Side-chain replacements in a minibinder against ribosome-recycling factor

The target was ribosome-recycling factor from the Parcubacteria group.

Target sequence: MLTIENFLPEFKKIQEHLKEELSHLRTGRANSAILDSVLVESYGTKMNLKGVASIAVPDPKTITIEPWDKTMLKEIEKAILVSNIGLNPVNDGKMVRLVMPPMTEEFRKELLKVVNQKLEASRISLRQLRDKIRDEISEQEKSKLLSEDQRFALQEKLEKTMKEQNDFLKQLADEKEKEVMTI

Starting binder: MKQSELSKEDQDAIAQYYMMFQLVLEFPELKGVLEKYRDRVIKRNPALADNLKAARDAAIKQAEAEKAQ

The predicted pose of the binder on its target:
């Protein structure tokens, strides 16, 4: 029997596709991987920074480097300065902190446009699915597999589902827009 | 240009370019604004061209490593 619930997997695919596309914006945030190429001199040999320190990202713009041995702080600071990654380390005697510069306003505006473009592409996919479901409802009524009353009920439920799906997609985009305002 | 010779502004520009390039790899629509930014940085300090190239190469290497996982 035709139900709107039969199409929930397709609605979910649209939601997950938007989530996937928006997840790529995390690549513009502070990420410890920028430090993967940094080598620190320890006991006469060069070691990967991860081998001598605990690296964390406590917020989107900050990387912290806490060495197992605090005597390594100056060597870590030096290694970062010579690595040409464009970050200026701040050594507080306990750890080294790297603070990412804020994104330019021009670039932020273009990023927000991309978020809106992805939202609109998802809404287009959602409308295509609505049209597919409407066609199926119409064909089953024409074939007398649905009564007129059943057709009306399905159409009303489809409209309600479409509103709920659009609101969900908008919420995903709004949450990402808030995140972009912080990078 | 060596890190010890970079102003704070130049250091920030290199880091910003790295972050922007990572996003352009995921969102090619951003290429135009990235190129404008690159041109402004080089106009201000032409010696940064090699630093920006290194940042680009690091961003590409990072993106390839993440894709392989």
């Amino acid at each position: 029997m035709l139900t709107i619930e039969n199409f929930l997997p397709e609605f979910k695919k649209i939601q997950e596709h938007l989530k996937e596309e928006l997840s790529h914006l995390r690549t513009g945030r502070a990420n410890s991987a920028i430090l993967d190429s940094v080598l620190v001199e320890s006991y006469g040999t060069k070691m990967n920074l991860k081998g001598v320190a605990s690296i964390a990202v406590p917020d989107p713009k900050t990387i912290t480097i806490e060495p197992w041995d605090k005597t390594m702080l100056k060597e870590i600071e030096k290694a970062i300065l010579v690595s040409n990654i464009g970050l200026n380390p701040v050594n507080d005697g306990k750890m080294v902190r790297l603070v990412m510069p804020p994104m330019t306003e021009e670039f932020r505006k273009e990023l927000l446009k991309v978020v809106n473009q992805k939202l609109e592409a998802s809404r287009i996919s959602l409308r295509q699915l609505r049209d597919k479901i409407r066609d199926e409802i119409s064909e089953q009524e024409k074939s007398k597999l649905l009564s007129e009353d059943q057709r009306f009920a399905l159409q009303e439920k489809l409209e309600k589902t479409m509103k709920e799906q659009n609101d969900f997609l908008k919420q995903l985009a709004d949450e990402k827009e808030k995140e972009v305002m912080t990078i | 240009m060596k890190q010890s010779e970079l102003s704070k502004e130049d250091q920030d520009a290199i880091a910003q370019y790295y972050m922007m390039f990572q996003l352009v790899l995921e969102f090619p629509e951003l290429k135009g604004v990235l190129e404008k930014y690159r041109d402004r940085v080089i106009k201000r300090n032409p010696a940064l061209a090699d630093n920006l190239k290194a940042a680009r190469d690091a961003a590409i290497k990072q993106a390839e490593a993440e894709k392989a996982q």

All structures and binding outcomes here came from prediction, not measurement.

Round 1 tried D12F+E29F. The binder's Asp12, in helix 1, lay against target Pro101, and its Glu29, in helix 2, formed a salt bridge with target Lys118. The predicted outcome was a large loss of binding, so the starting design remained the parent, the best design so far. No reliable pose emerged. Trading two charges for bulky rings may have been costly, but the replacements could not be judged separately.

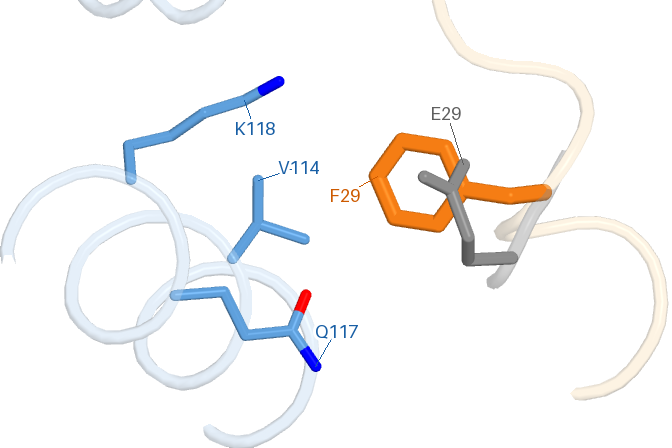
E29F near target Val114, Gln117 and Lys118, with the old side chain gray, the new one orange and target residues blue. The close-ups each come from a single predicted structure, whose polar contacts are dashed; only those that persist from model to model count as bonds in the text.

Round 2 made M19Y in helix 1, where methionine touched target Met100 and Pro101. Carrying it, the binder was predicted to be weaker than the parent. The tyrosine kept Met100 and reached target Ile34 but lost Pro101, suggesting that a rigid ring fitted less well than a flexible chain.

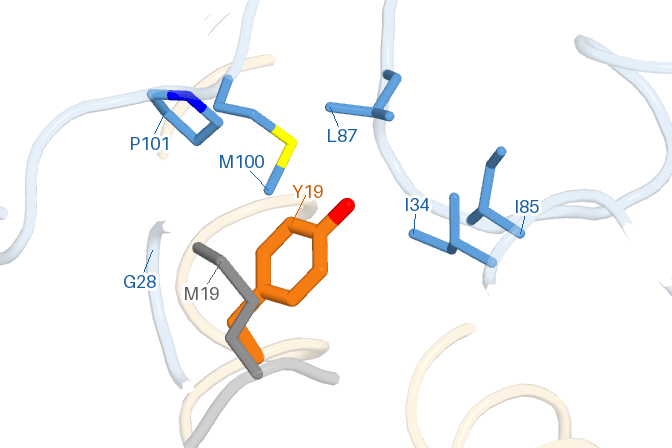
M19Y beside target Ile34, Met100 and Pro101.

Round 3 combined L23F+E26S+F27N+L30D around the turn between helices 1 and 2. Binder Leu23, Phe27 and Leu30 together covered target Leu25, Phe107, Leu111 and Val114, while binder Glu26 hydrogen-bonded to target His24. With these replacements, the complex was expected to be less stable. The binder could not be placed with confidence, plausibly because asparagine and aspartate suited that greasy patch poorly.

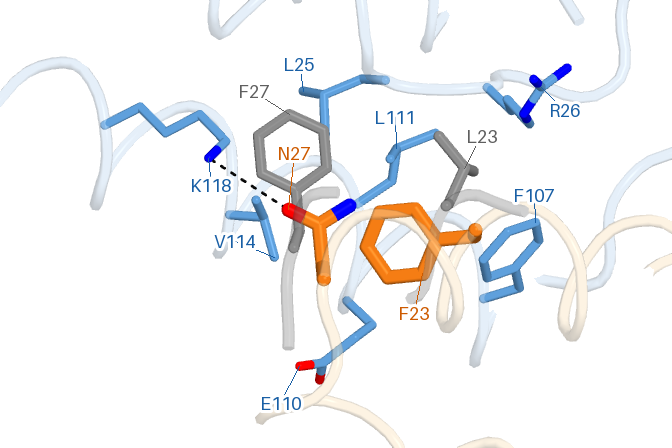
L23F+F27N with target Leu25, Phe107, Leu111 and Val114.

Round 4 tested Q11Y in helix 1, where glutamine rested on target Asn88. The variant was expected to bind more tightly and became the parent. The tyrosine kept Asn88 and added target Leu81 and Gly86, although binder Ala15 lost target Leu87. The broad ring probably helped by covering more of this loop and the neighboring leucine.

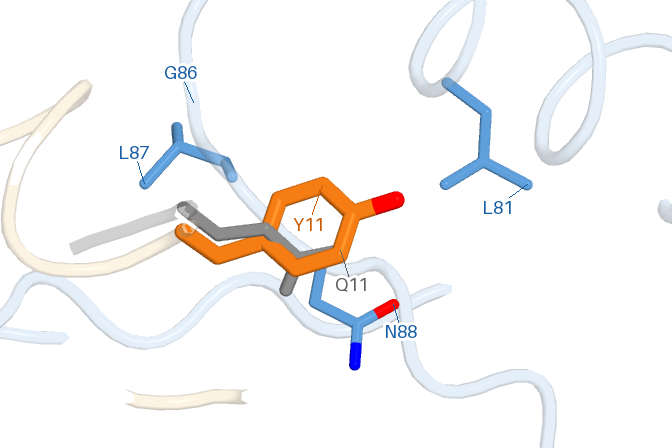
Q11Y with target Leu81, Gly86, Leu87 and Asn88.

Round 5 made Y18R at a helix 1 position touching target Ile34. Against the parent, predicted binding was about equivalent, and the replacement was not kept. Arginine still touched Ile34, so its long hydrocarbon stem may have stood in for the ring.

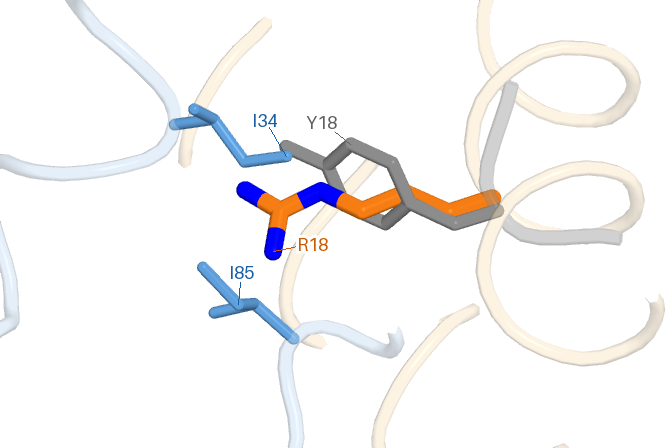
Y18R beside target Ile34 and Ile85.

Round 6 tried M20L+E26Y+F27I+E66D. Binder Met20 touched target Met103, Thr104 and Phe107, and binder Glu26 bonded to target His24. The binder's loop residue Phe27 spanned target His24, Leu25, Val114 and Lys118, and its Glu66, in helix 3, grazed target Ala33. This variant was modelled to engage the target far less tightly than the parent. The pose shifted, the leucine missed Met103 and Thr104, the tyrosine lacked the His24 hydrogen bond, and the isoleucine fell short of Lys118. Any of these losses could have contributed.

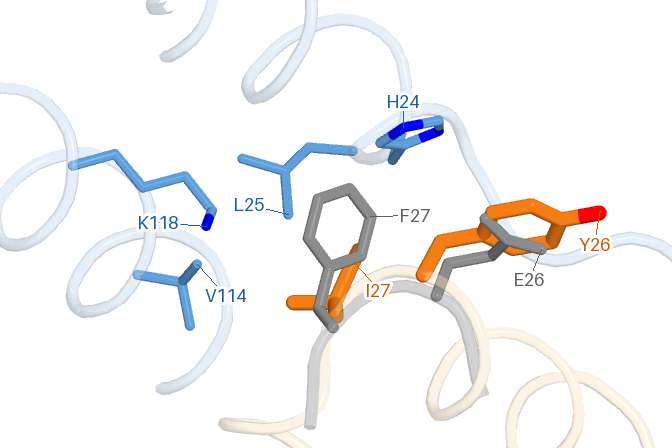
F27I+E26Y near target His24, Leu25, Val114 and Lys118, with the old binder laid onto the new pose.

Round 7 paired D12N+K36E. Binder Asp12 sat against target Pro101, and binder Lys36, in helix 2, brushed target Glu106. The computed outcome was a large loss of binding. The asparagine hardly reached Pro101, the glutamate made no lasting contact, and binder Met20 lost target Met103 and Thr104. Placing an acid near Glu106 may have hurt, as may removing the one at position 12.

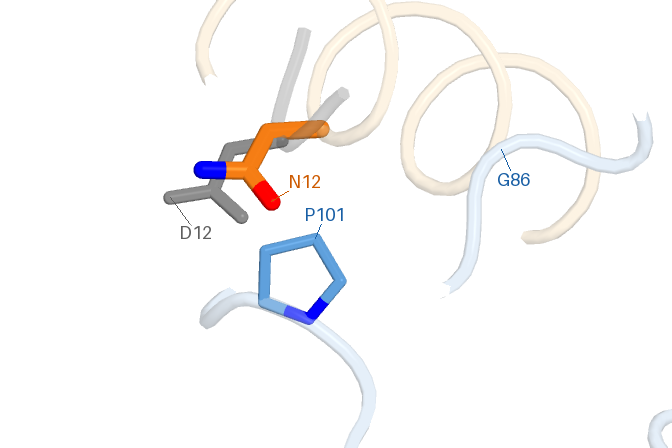
D12N with target Gly86 and Pro101.

Round 8 tested F27I+A55R, changing the loop ring that reached from target His24 to Lys118 and a helix 3 alanine that skimmed target Asn84. Carrying both, the binder was predicted to be weaker than the parent. The arginine bonded to the Asn84 backbone and touched target Ile85, but the isoleucine held only target Leu25 and Val114. Binder Glu26 also lost its hydrogen bond and Glu29 its salt bridge, hinting that the ring had supported its neighbors.

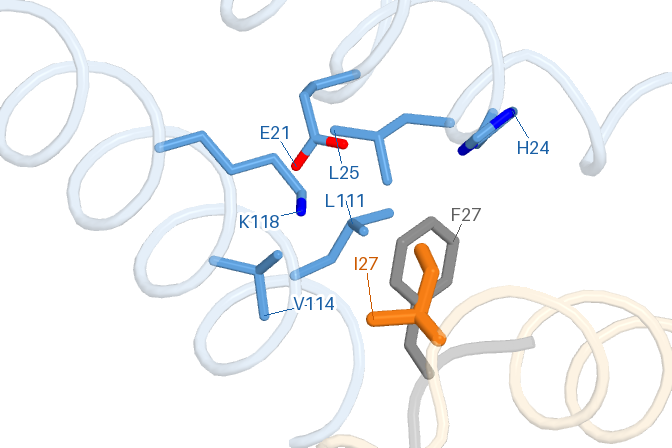
F27I among target His24, Leu25, Val114 and Lys118.

Round 9 made A15V+L30P. Binder Ala15, in helix 1, nestled against target Gly86 and Pro101, and binder Leu30, in helix 2, against target Phe107, Glu110, Leu111 and Val114. With this pair, the complex was expected to be much less stable. There was no dependable pose. Proline could have disrupted the helix, and valine could have crowded a tight spot.

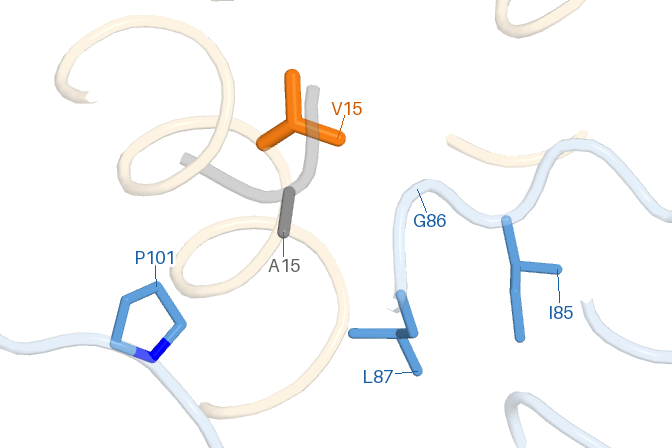
A15V near target Gly86, Leu87 and Pro101.

Round 10 tried L23E in helix 1, where leucine touched target Leu25, Phe107 and Leu111. The variant was expected to bind about as tightly as the parent and was not carried forward. Glutamate kept Leu25 and Phe107 and hydrogen-bonded to the backbone of target Arg26 and Thr27. Those bonds probably offset the lost packing on Leu111.

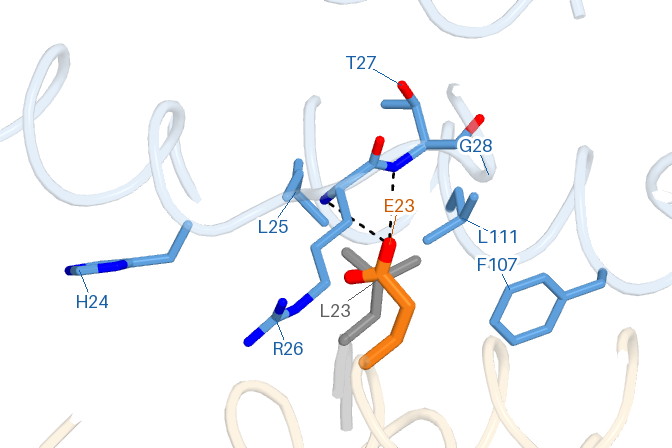
L23E with target Leu25, Arg26, Thr27 and Phe107.

Round 11 made M19L, at the methionine lying on target Met100 and Pro101. Against the parent, predicted binding was weaker. Leucine held only Met100. Since tyrosine had also lost Pro101, methionine's long, unbranched shape seemed to matter more than hydrophobicity alone.

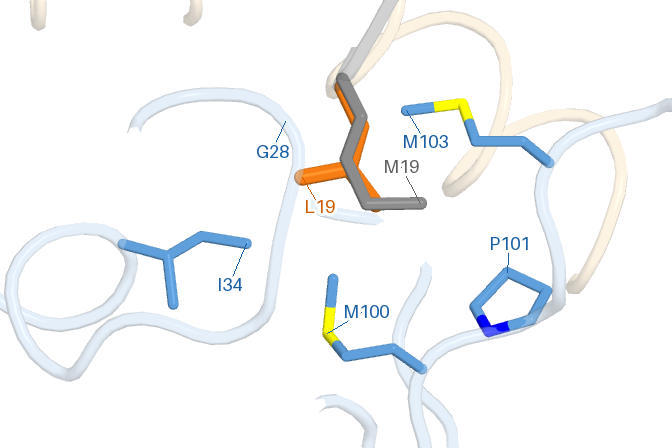
M19L beside target Met100 and Pro101.

Round 12 tested D12Y alone, at the aspartate next to target Pro101. The binder bearing it was modelled to engage the target far less tightly than the parent. Tyrosine still touched Pro101, and target Met103 merely swapped binder Met20 for Leu23, so the contacts did not explain the drop.

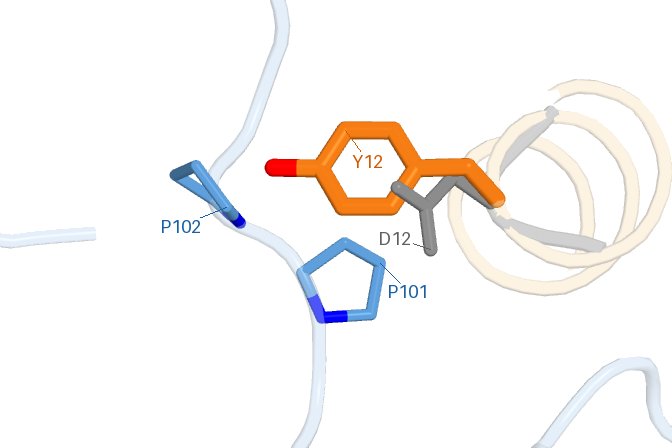
D12Y with target Pro101 and Pro102.

Round 13 combined Q3F+M20Q+K36S+Q62R. The binder's Gln3, in the opening loop, had no stable contact, and its Met20 lay on target Met103, Thr104 and Phe107. Its Lys36 grazed target Glu106, and its Gln62, in helix 3, grazed target Ala33 and Asp36. The predicted outcome was an improvement, and all four entered the parent. Binder Gln20 kept Met103 and Phe107 while bonding to the Thr104 backbone, and binder Arg62 settled against Ala33. Positions 3 and 36 gained no contacts. The hydrogen bond may have helped, but no replacement was tested alone.

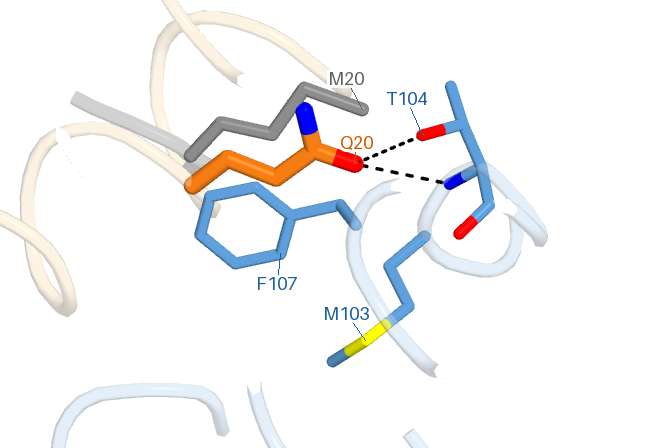
M20Q with target Met103, Thr104 and Phe107.

Round 14 tried L23A+S36H. Binder Leu23 now touched target Leu25, Gly28 and Phe107, while binder Ser36 just reached target Glu106. Carrying this pair, the binder was predicted to be much weaker than the parent. No convincing pose was found. Alanine offered neither leucine's bulk nor glutamate's hydrogen bonds, a plausible cause, though the histidine could have contributed.

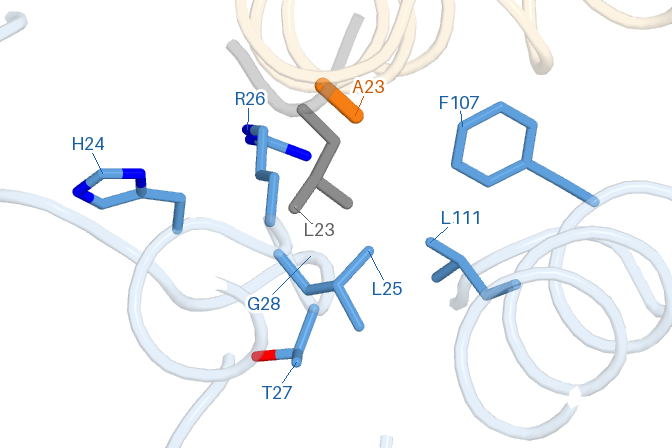
L23A near target Leu25, Gly28 and Phe107.

Round 15 made Q22L+L23N in helix 1. The glutamine brushed target Thr27, and the leucine lay on target Leu25, Gly28 and Phe107. The variant was expected to bind more tightly and became the parent. Both new side chains rested on target Arg26, and the asparagine bonded to its backbone. Binder Phe3 also reached target Leu81, while binder Gln20 lost its bond to target Thr104. The pair's hold on the Arg26 loop probably outweighed the contacts given up.

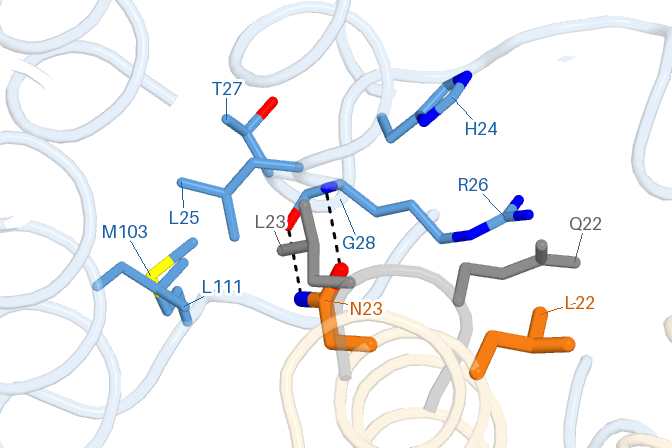
Q22L+L23N with target Leu25, Arg26, Thr27 and Gly28.

Round 16 tested Y11V+N23E+E29L+A58I. The binder's Tyr11 covered target Leu81 and Gly86 through Asn88, and its Asn23 bonded to target Arg26. Its Glu29 touched target Val114, and its Ala58, in helix 3, skimmed target Ser83 and Asn84. With these replacements, the complex was expected to be far less stable. No trustworthy pose resulted. Losing the tyrosine ring was a reasonable suspect, since it had helped on its own and glutamate at position 23 had been tolerated in an earlier parent.

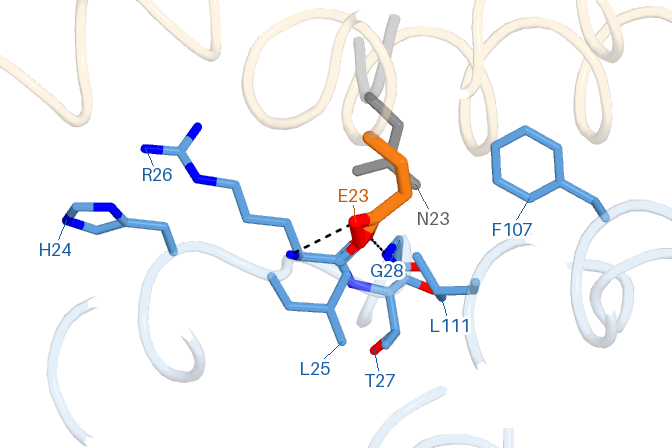
N23E near target Leu25, Arg26 and Thr27.

Round 17 made L30A, at the helix 2 leucine touching target Glu110, Leu111 and Val114. Against the parent, predicted binding was far weaker. The binder had no reliable placement, probably because alanine was too short to fill this largely hydrophobic contact.

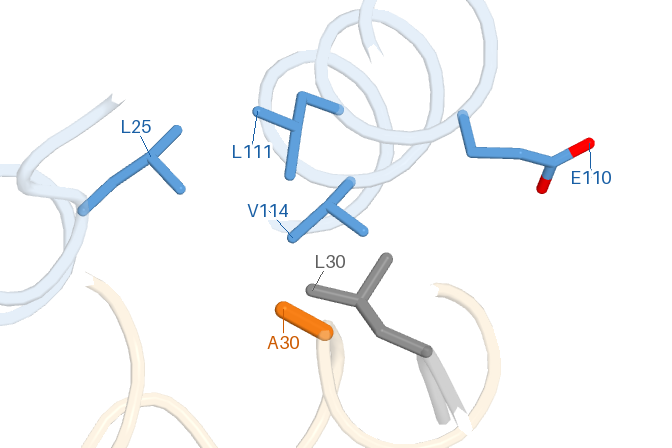
L30A with target Leu25, Glu110, Leu111 and Val114.

The best design came from round 15. It carried Q3F+Q11Y+M20Q+Q22L+L23N+K36S+Q62R and was predicted to bind far better than the start, with a confidently modelled interface.

Final binder: MKFSELSKEDYDAIAQYYMQFLNVLEFPELKGVLESYRDRVIKRNPALADNLKAARDAAIKRAEAEKAQ

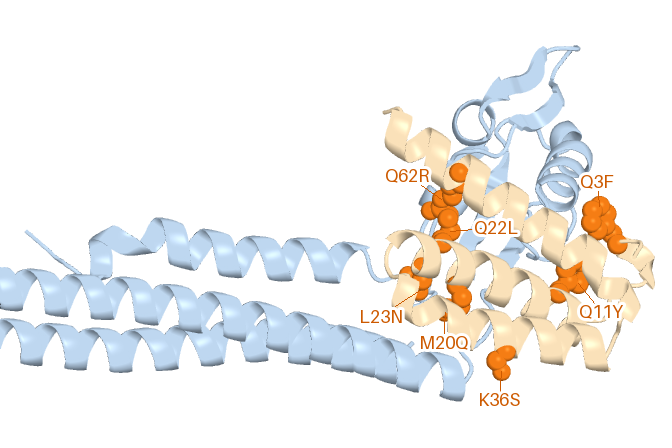
The final complex, with the target pale blue, the binder pale orange and side chains changed from the start as orange spheres.

For this target, the predictions favored tyrosine at binder position 11, over target Leu81 and the Gly86 to Asn88 loop, and aspartate at 12 and methionine at 19 beside target Pro101. They favored a full-sized leucine at 30 against target Leu111 and Val114 and, on evidence from combined replacements only, phenylalanine at 27. Binder position 23 accepted a polar side chain that bonded to the target Arg26 backbone, doing best as asparagine with leucine at 22. Glutamine at 20 fitted against target Phe107, and position 18 took tyrosine or arginine about equally.

The predictions argued most directly against tyrosine at binder position 12, leucine or tyrosine at 19, and alanine at 30. They also disfavored every combination that removed the binder's Asp12, Phe27 or Leu30, even when new contacts formed elsewhere.